The target is a rhodanese-like domain-containing protein from Coprococcus.

Target sequence: MAFQLISAREAESLMDHWEYVVIDLRNDRDYRKGHMQGALNLPYEFLDHYIEKLPKSRRYILYCSHGGASMLAGRRMSEQGLDVLSISGGILSYRGRLFV

Starting nanobody, numbered sequentially along the chain: QVQLQESGGGLVQAGGSLTLSCAVSGLTFPITGMGWFRQAPGKEREFVAAIILQVDLTYYTDSVKGRFTISRDNAKNTVFLQMNSLKPEDTAVYYCAARTRPSWPFGEEEERYDYWGQGTQVTVSS

Folding the sequences together gives this model.
């Protein structure tokens, strides 16, 4: 299945909904400096360790810094049957409040 | 103020089972991860198990894999540790801990846990 690209603005409108899980694919240091509200920090480099454990009943909004890693992760997660949205332009395109 | 309360500890024979519970109260903000740690007499506290609540991702120290299961009750902010096939080596005070920021992968770093319970004694006799 294909995954979808969304804008940061579209992600902001979705991320308050119960079925969405926001995943920050950046390293722990970048996550601690500021992340989107409620984001789980699941770094891309560890994708092979967690991808099979993610529940298929949830929907995922992925981001990294610029969007590259989240596109790669999104393809792999979608191939595993996960419902995935990737933020085009990453967190650097996001203009909302960041949390620490 | 946030409080964690463990229950379910006690004395059990080797090969037996116990279920520990950890109830969280006093929350004014969401917690995102919970873990269990244990401290045997004369030893440093060690990681046992953790769960990331949003996705139910679970982690275990090697010595308990296959025997212990961490789970949660969405309705009550309660986390459980099901302990099966208990061994005398599992004797320890068990602590639950909660964290507000989820980061992968781990359960081992105590400093990432913001809130701690007072502990419950588990004693496994031979």
């Amino acid at each position: 299945m294909a995954f979808q690209l969304i804008s940061a603005r579209e992600a902001e409108s979705l991320m308050d909904h119960w079925e969405y899980v926001v995943i920050d694919l950046r390293n722990d240091r970048d996550y601690r400096k500021g992340h989107m509200q409620g984001a789980l920090n699941l770094p891309y480099e560890f994708l092979d360790h967690y991808i099979e454990k993610l529940p298929k009943s949830r929907r995922y909004i992925l981001y990294c810094s610029h969007g590259g890693a989240s596109m790669l992760a999104g393809r792999r997660m979608s191939e595993q049957g996960l419902d995935v949205l990737s933020i085009s332009g990453g967190i650097l395109s996001y203009r909302g409040r960041l949390f620490v | 103020q946030v409080q964690l309360q463990e229950s379910g500890g006690g004395l059990v024979q080797a090969g037996g089972s116990l279920t520990l519970s950890c109830a969280v109260s006093g929350l004014t903000f969401p917690i995102t991860g919970m873990g269990w740690f244990r401290q045997a007499p004369g030893k440093e506290r060690e990681f046992v198990a953790a769960i990331i609540l949003q996705v139910d991702l679970t982690y275990y120290t090697d010595s308990v894999k296959g025997r212990f299961t961490i789970s949660r009750d969405n309705a009550k902010n309660t986390v459980f540790l099901q302990m099966n096939s208990l061994k005398p080596e599992d004797t320890a005070v068990y602590y639950c801990a909660a964290r507000t920021r989820p980061s992968w992968p781990f359960g081992e770093e105590e400093e990432r846990y913001d809130y701690w319970g007072q502990g419950t004694q588990v004693t496994v006799s031979s």

Every structure and every effect on binding here is a computational prediction, not a measurement.

Does L57M weaken or strengthen the nanobody's grip? L57, in CDR2, rests against the target's K53 and L54.

Prediction: neither, the grip is essentially unchanged. Methionine, another flexible hydrophobic residue, touches the same pair. The starting design remains the parent sequence.

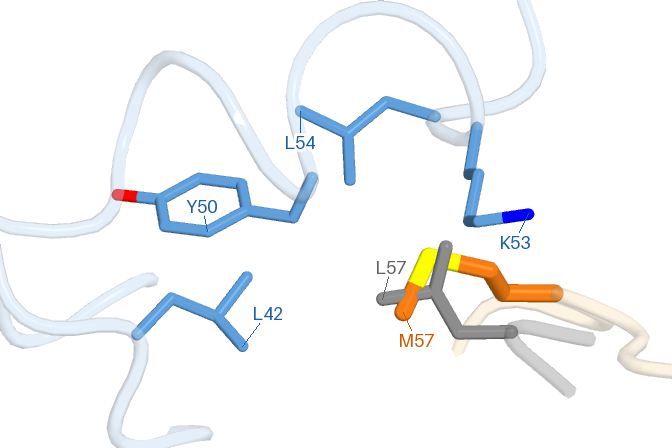
L57M near target L42, Y50, K53 and L54, with the old side chain gray, the new one orange and the target's residues blue. Each close-up shows one of several predicted models, with close polar atoms joined by dashes; a bond that most other predictions lack is treated as absent in the text.

Is P102N a gain or a loss for binding? P102, in CDR3, touches the target's L40 and forms a backbone-to-backbone hydrogen bond with its N41.

Prediction: seemingly a gain. Asparagine keeps both contacts and adds a hydrogen bond to the target's A39 backbone, probably because its amide offers a donor that proline lacks. This mutant becomes the parent sequence.

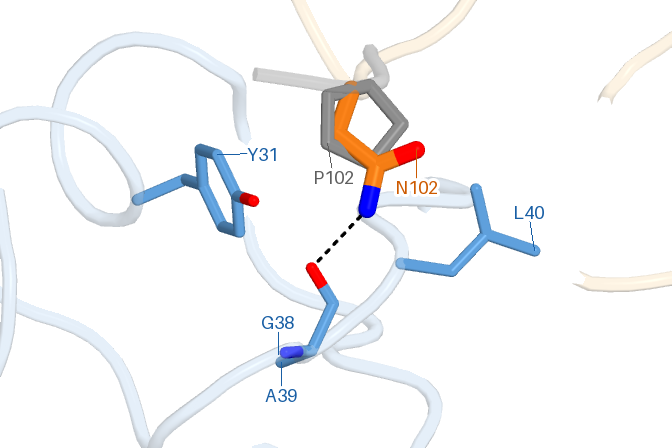
P102N beside target Y31, G38, A39 and L40.

Does W104V improve recognition of the target? This CDR3 tryptophan pairs backbones with the target's N41 and covers its P43, F46, H49 and Y50.

Prediction: yes, recognition improves. Valine keeps the backbone bond and leans on the target's L42, while the binder's L57 reaches target Y50. Less bulk may let the loops settle better. The mutation is carried forward.

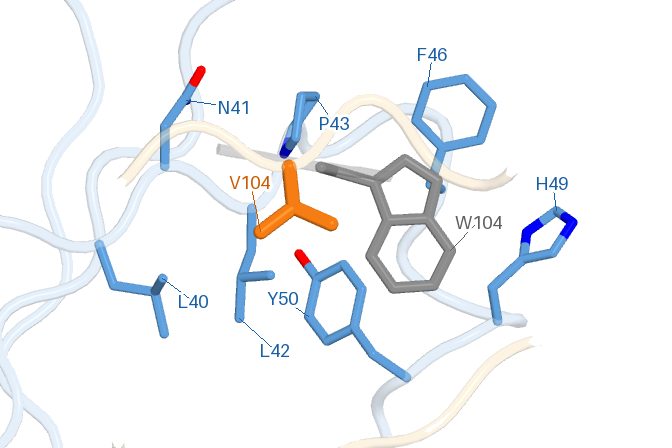
W104V among target L40 through P43, F46, H49 and Y50.

What does N102L do to the grip? The binder's N102 now hydrogen-bonds to the target's Y31 and to the backbone of G38, A39 and N41, and touches L40.

Prediction: it weakens it greatly. No reliable bound arrangement emerges. Leucine is close to asparagine in size, but its side chain cannot hydrogen-bond, a plausible cause.

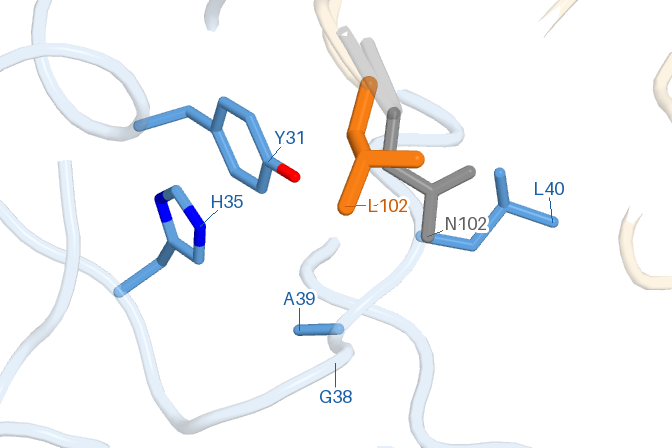
N102L near target Y31, H35, G38, A39 and L40.

Is S103G a gain or a loss? S103, in CDR3, hydrogen-bonds to the target's D28 and N41 and sits against its Y31.

Prediction: seemingly a loss. Glycine only grazes target L40 and N41, and the binder's N102 loses its backbone bond to N41. The serine hydroxyl probably helps hold the loop in place.

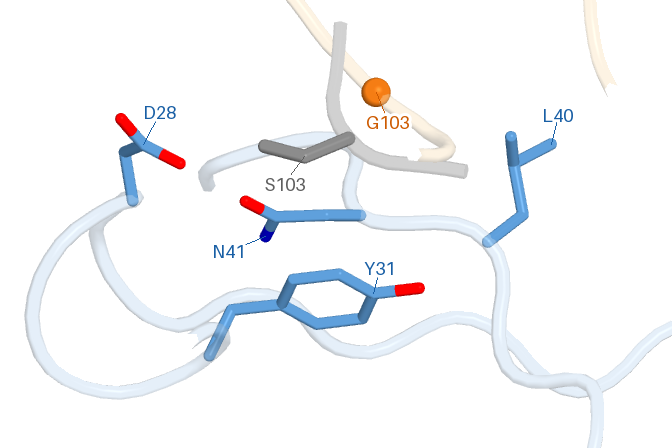
S103G with target D28, Y31, L40 and N41.

Does S103L improve recognition? It replaces the same serine, bonded to the target's D28 and N41.

Prediction: no, recognition worsens sharply. Leucine scarcely meets target N41, and the binder's N102 and V104 both lose their backbone bonds to it. Added bulk likely compounds the loss of the hydroxyl.

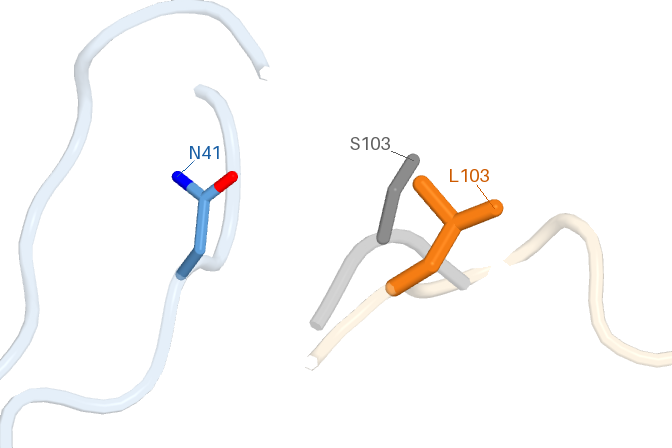
S103L near target N41, with the old binder overlaid on the new pose.

Does R112E loosen or tighten the grip? R112, late in CDR3, forms a salt bridge with the target's D28.

Prediction: it loosens it greatly. Glutamate finds no lasting contact, and the binder's V104 loses its bond to target N41. Reversing the charge presumably turns attraction to D28 into repulsion.

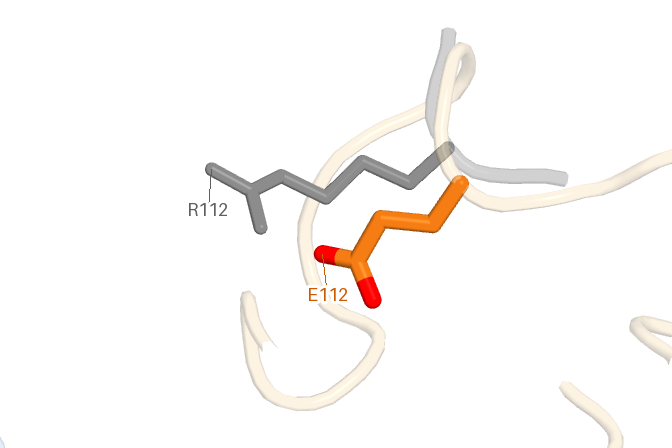
R112E, with the old binder overlaid on the new pose and no target residue close enough to draw.

Would N102T be a gain or a loss? The binder's asparagine bonds to the target's Y31, G38, A39 and N41.

Prediction: apparently a loss. Only the backbone bond to N41 survives. Threonine is polar, but its hydroxyl probably cannot match the amide's reach and geometry.

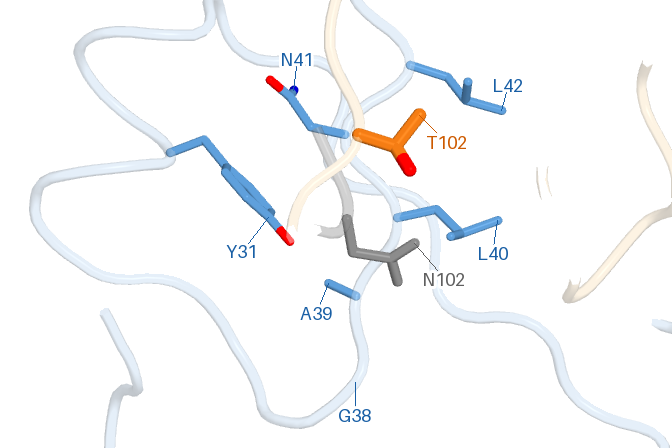
N102T beside target Y31 and G38 through L42.

Does V55I give better recognition? V55, in CDR2, nestles against the target's V21, L40, L54 and P55.

Prediction: no, recognition is far worse. Isoleucine keeps three of these partners but loses L54, and the binder's N102 loses its backbone bond to target N41. One extra carbon may be enough to shift the nanobody off a snug fit.

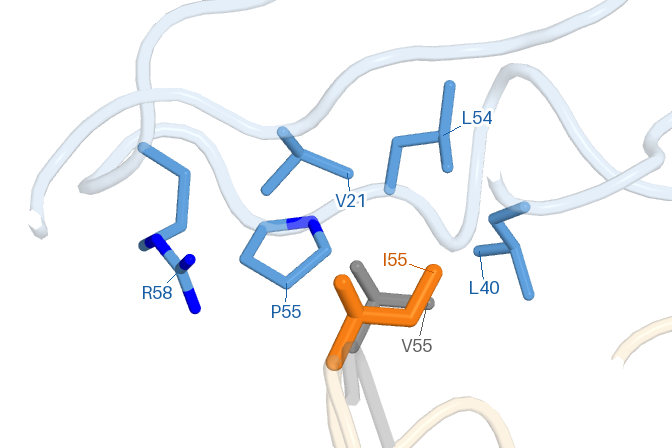
V55I among target V21, L40, L54, P55 and R58.

Does N102A weaken or strengthen the grip? Again the binder's asparagine is replaced, with its links to the target's Y31 and G38 through N41.

Prediction: it weakens it. Alanine retains just the N41 backbone bond. The binder's R101 gains contact with target Y31 and H35, but this apparently cannot make up for the missing amide.

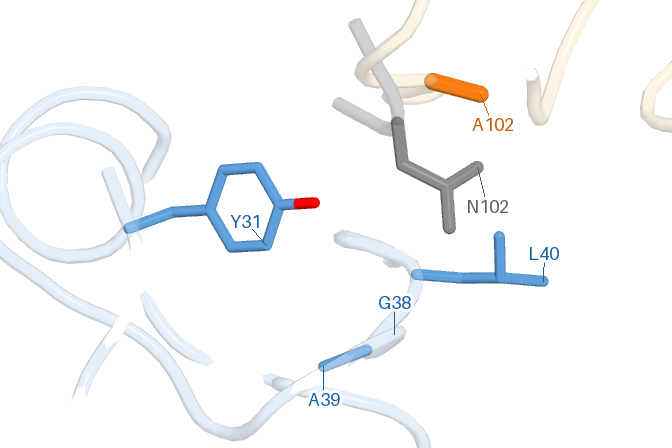
N102A near target Y31, G38, A39 and L40.

Is N102M a gain or a loss? Besides its hydrogen bonds, the binder's N102 lies against the target's hydrophobic L40.

Prediction: seemingly a large loss. Methionine touches L40 but makes none of the hydrogen bonds, and the binder's S103 loses its bonds to target D28 and N41. Hydrophobic contact looks a poor substitute here.

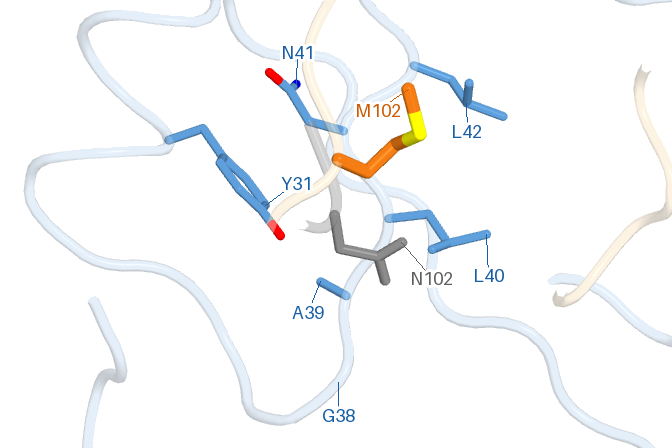
N102M with target Y31 and G38 through L42.

Does V104Y improve recognition? The binder's V104 pairs backbones with the target's N41 and touches its L42.

Prediction: no, recognition worsens. Tyrosine keeps both and adds target P43, F46 and H49, but the binder's F106 loses P43 and F46. The ring may simply take its neighbor's place.

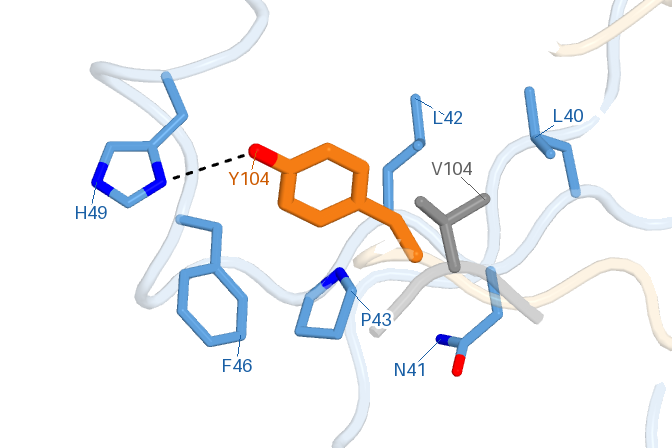
V104Y among target L40 through P43, F46 and H49.

How does V104H affect the grip? It replaces the same valine beside the target's N41 and L42.

Prediction: it weakens it. Histidine holds N41 and reaches F46, while the binder's N102 loses its bonds to target G38 and A39. Tryptophan, tyrosine and histidine all trail valine, suggesting that rings fit this loop less well.

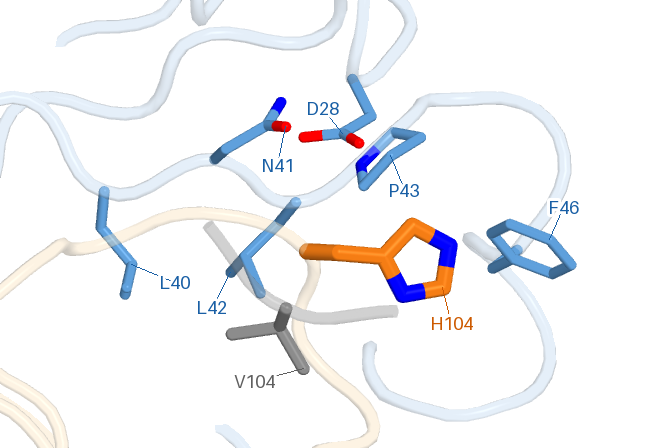
V104H near target D28, L40 through P43 and F46.

Is L57E a gain or a loss? The binder's L57 lies against the target's Y50, K53 and L54.

Prediction: seemingly a heavy loss, with no dependable pose for the complex. Although glutamate could in principle pair with K53, methionine's earlier tie with leucine suggests that hydrophobic contact matters more.

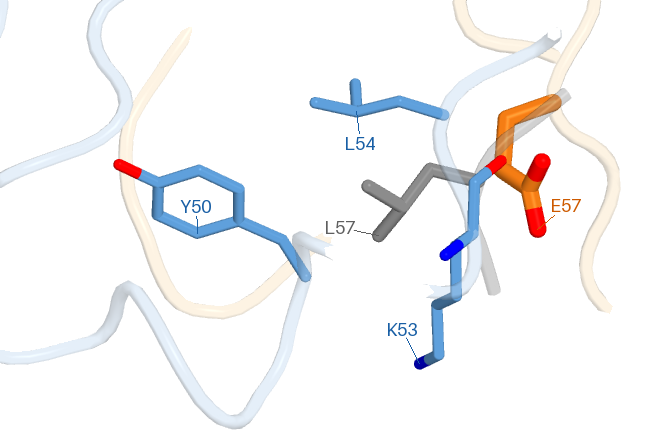
L57E beside target Y50, K53 and L54.

Does N102E bring better recognition? The binder's N102 has backbone partners at the target's G38, A39 and N41.

Prediction: no, recognition falls steeply. Glutamate only brushes target Y31, L40 and N41, and the binder's S103 and V104 lose their bonds to N41. A carboxylate cannot donate hydrogen bonds to backbone carbonyls, which may explain it.

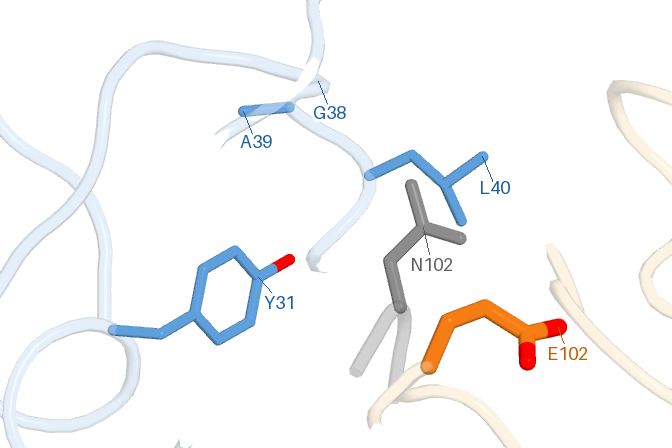
N102E near target Y31, G38, A39 and L40.

Does F106I weaken or strengthen the grip? F106, in CDR3, spreads over the target's L42, P43, F46, H49 and Y50.

Prediction: it strengthens it greatly. Isoleucine touches target D28, P43 and F46. The binder's Y59 takes over target H49 and Y50, and its R101 gains a salt bridge to D28, though its I52 and V55 lose some packing. Removing the ring seems to let the nanobody reseat itself. This mutant is the new parent sequence.

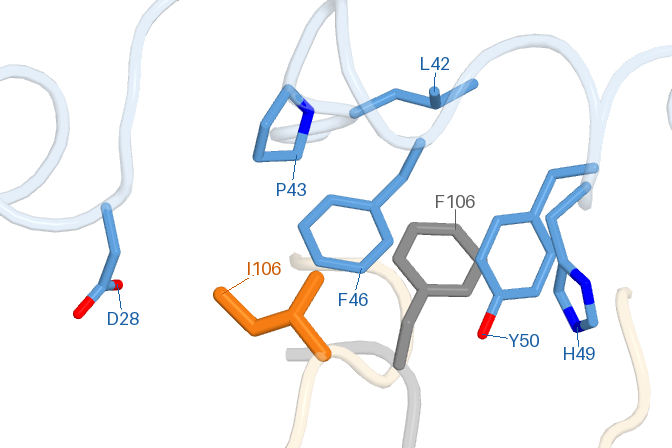
F106I among target D28, L42, P43, F46, H49 and Y50.

Is R101T a gain or a loss? R101, in CDR3, forms a salt bridge with the target's D28 but also touches its like-charged R32.

Prediction: seemingly a large loss. Threonine makes no stable contact, and the binder's Y59 and V104 lose target Y50. The salt bridge probably outweighs any repulsion from R32.

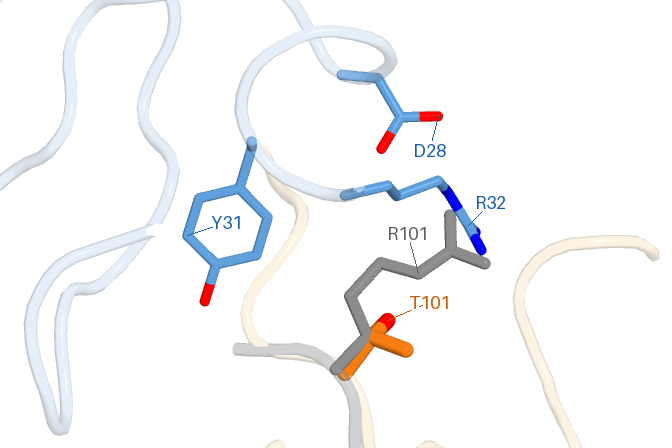
R101T near target D28, Y31 and R32.

Does Q54N improve recognition? Q54, in CDR2, makes a backbone hydrogen bond to the target's R58.

Prediction: no, recognition worsens markedly. Asparagine touches target L40 instead, the binder's Y59 leaves target H49 and Y50, and its R101 loses the salt bridge. The contacts do not explain why a slightly shorter side chain changes so much.

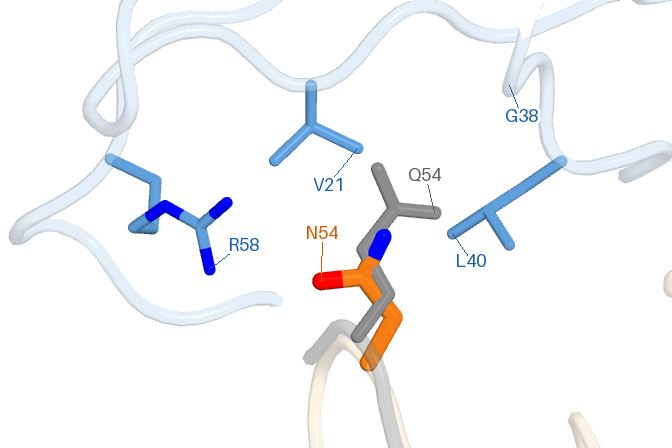
Q54N with target V21, G38, L40 and R58.

The best design carries P102N/W104V/F106I. It is predicted to bind far better than the start, with a confidently modelled interface.

Final sequence: QVQLQESGGGLVQAGGSLTLSCAVSGLTFPITGMGWFRQAPGKEREFVAAIILQVDLTYYTDSVKGRFTISRDNAKNTVFLQMNSLKPEDTAVYYCAARTRNSVPIGEEEERYDYWGQGTQVTVSS

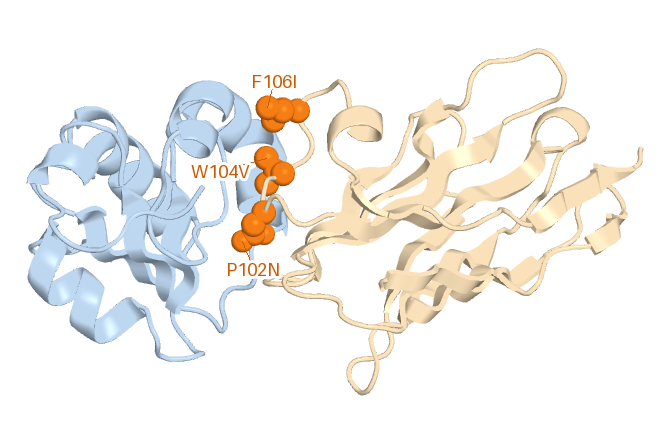
The final complex, with the target pale blue, the binder pale orange and the mutated side chains as orange spheres.

The predictions favor a CDR3 that hydrogen-bonds along the target's G38 to N41 backbone. Asparagine at binder position 102 beats every alternative tried, and serine at 103 beats glycine and leucine. At binder positions 104 and 106, compact branched side chains suit the target's L42, P43, F46 and Y50 better than the rings tested, even though the rings can cover more of that patch. The target's D28 calls for positive charge, supplied by the binder's R101 and R112.

In CDR2, the predictions favor keeping Q54, valine at 55 against target V21 and P55, and leucine or methionine at 57 near target K53. The binder's Y59 also covers target H49 and Y50, though it is never mutated. They argue against glutamate at binder positions 57, 102 and 112, extra bulk at 55, 103, 104 and 106, and assuming that a conservative swap is harmless.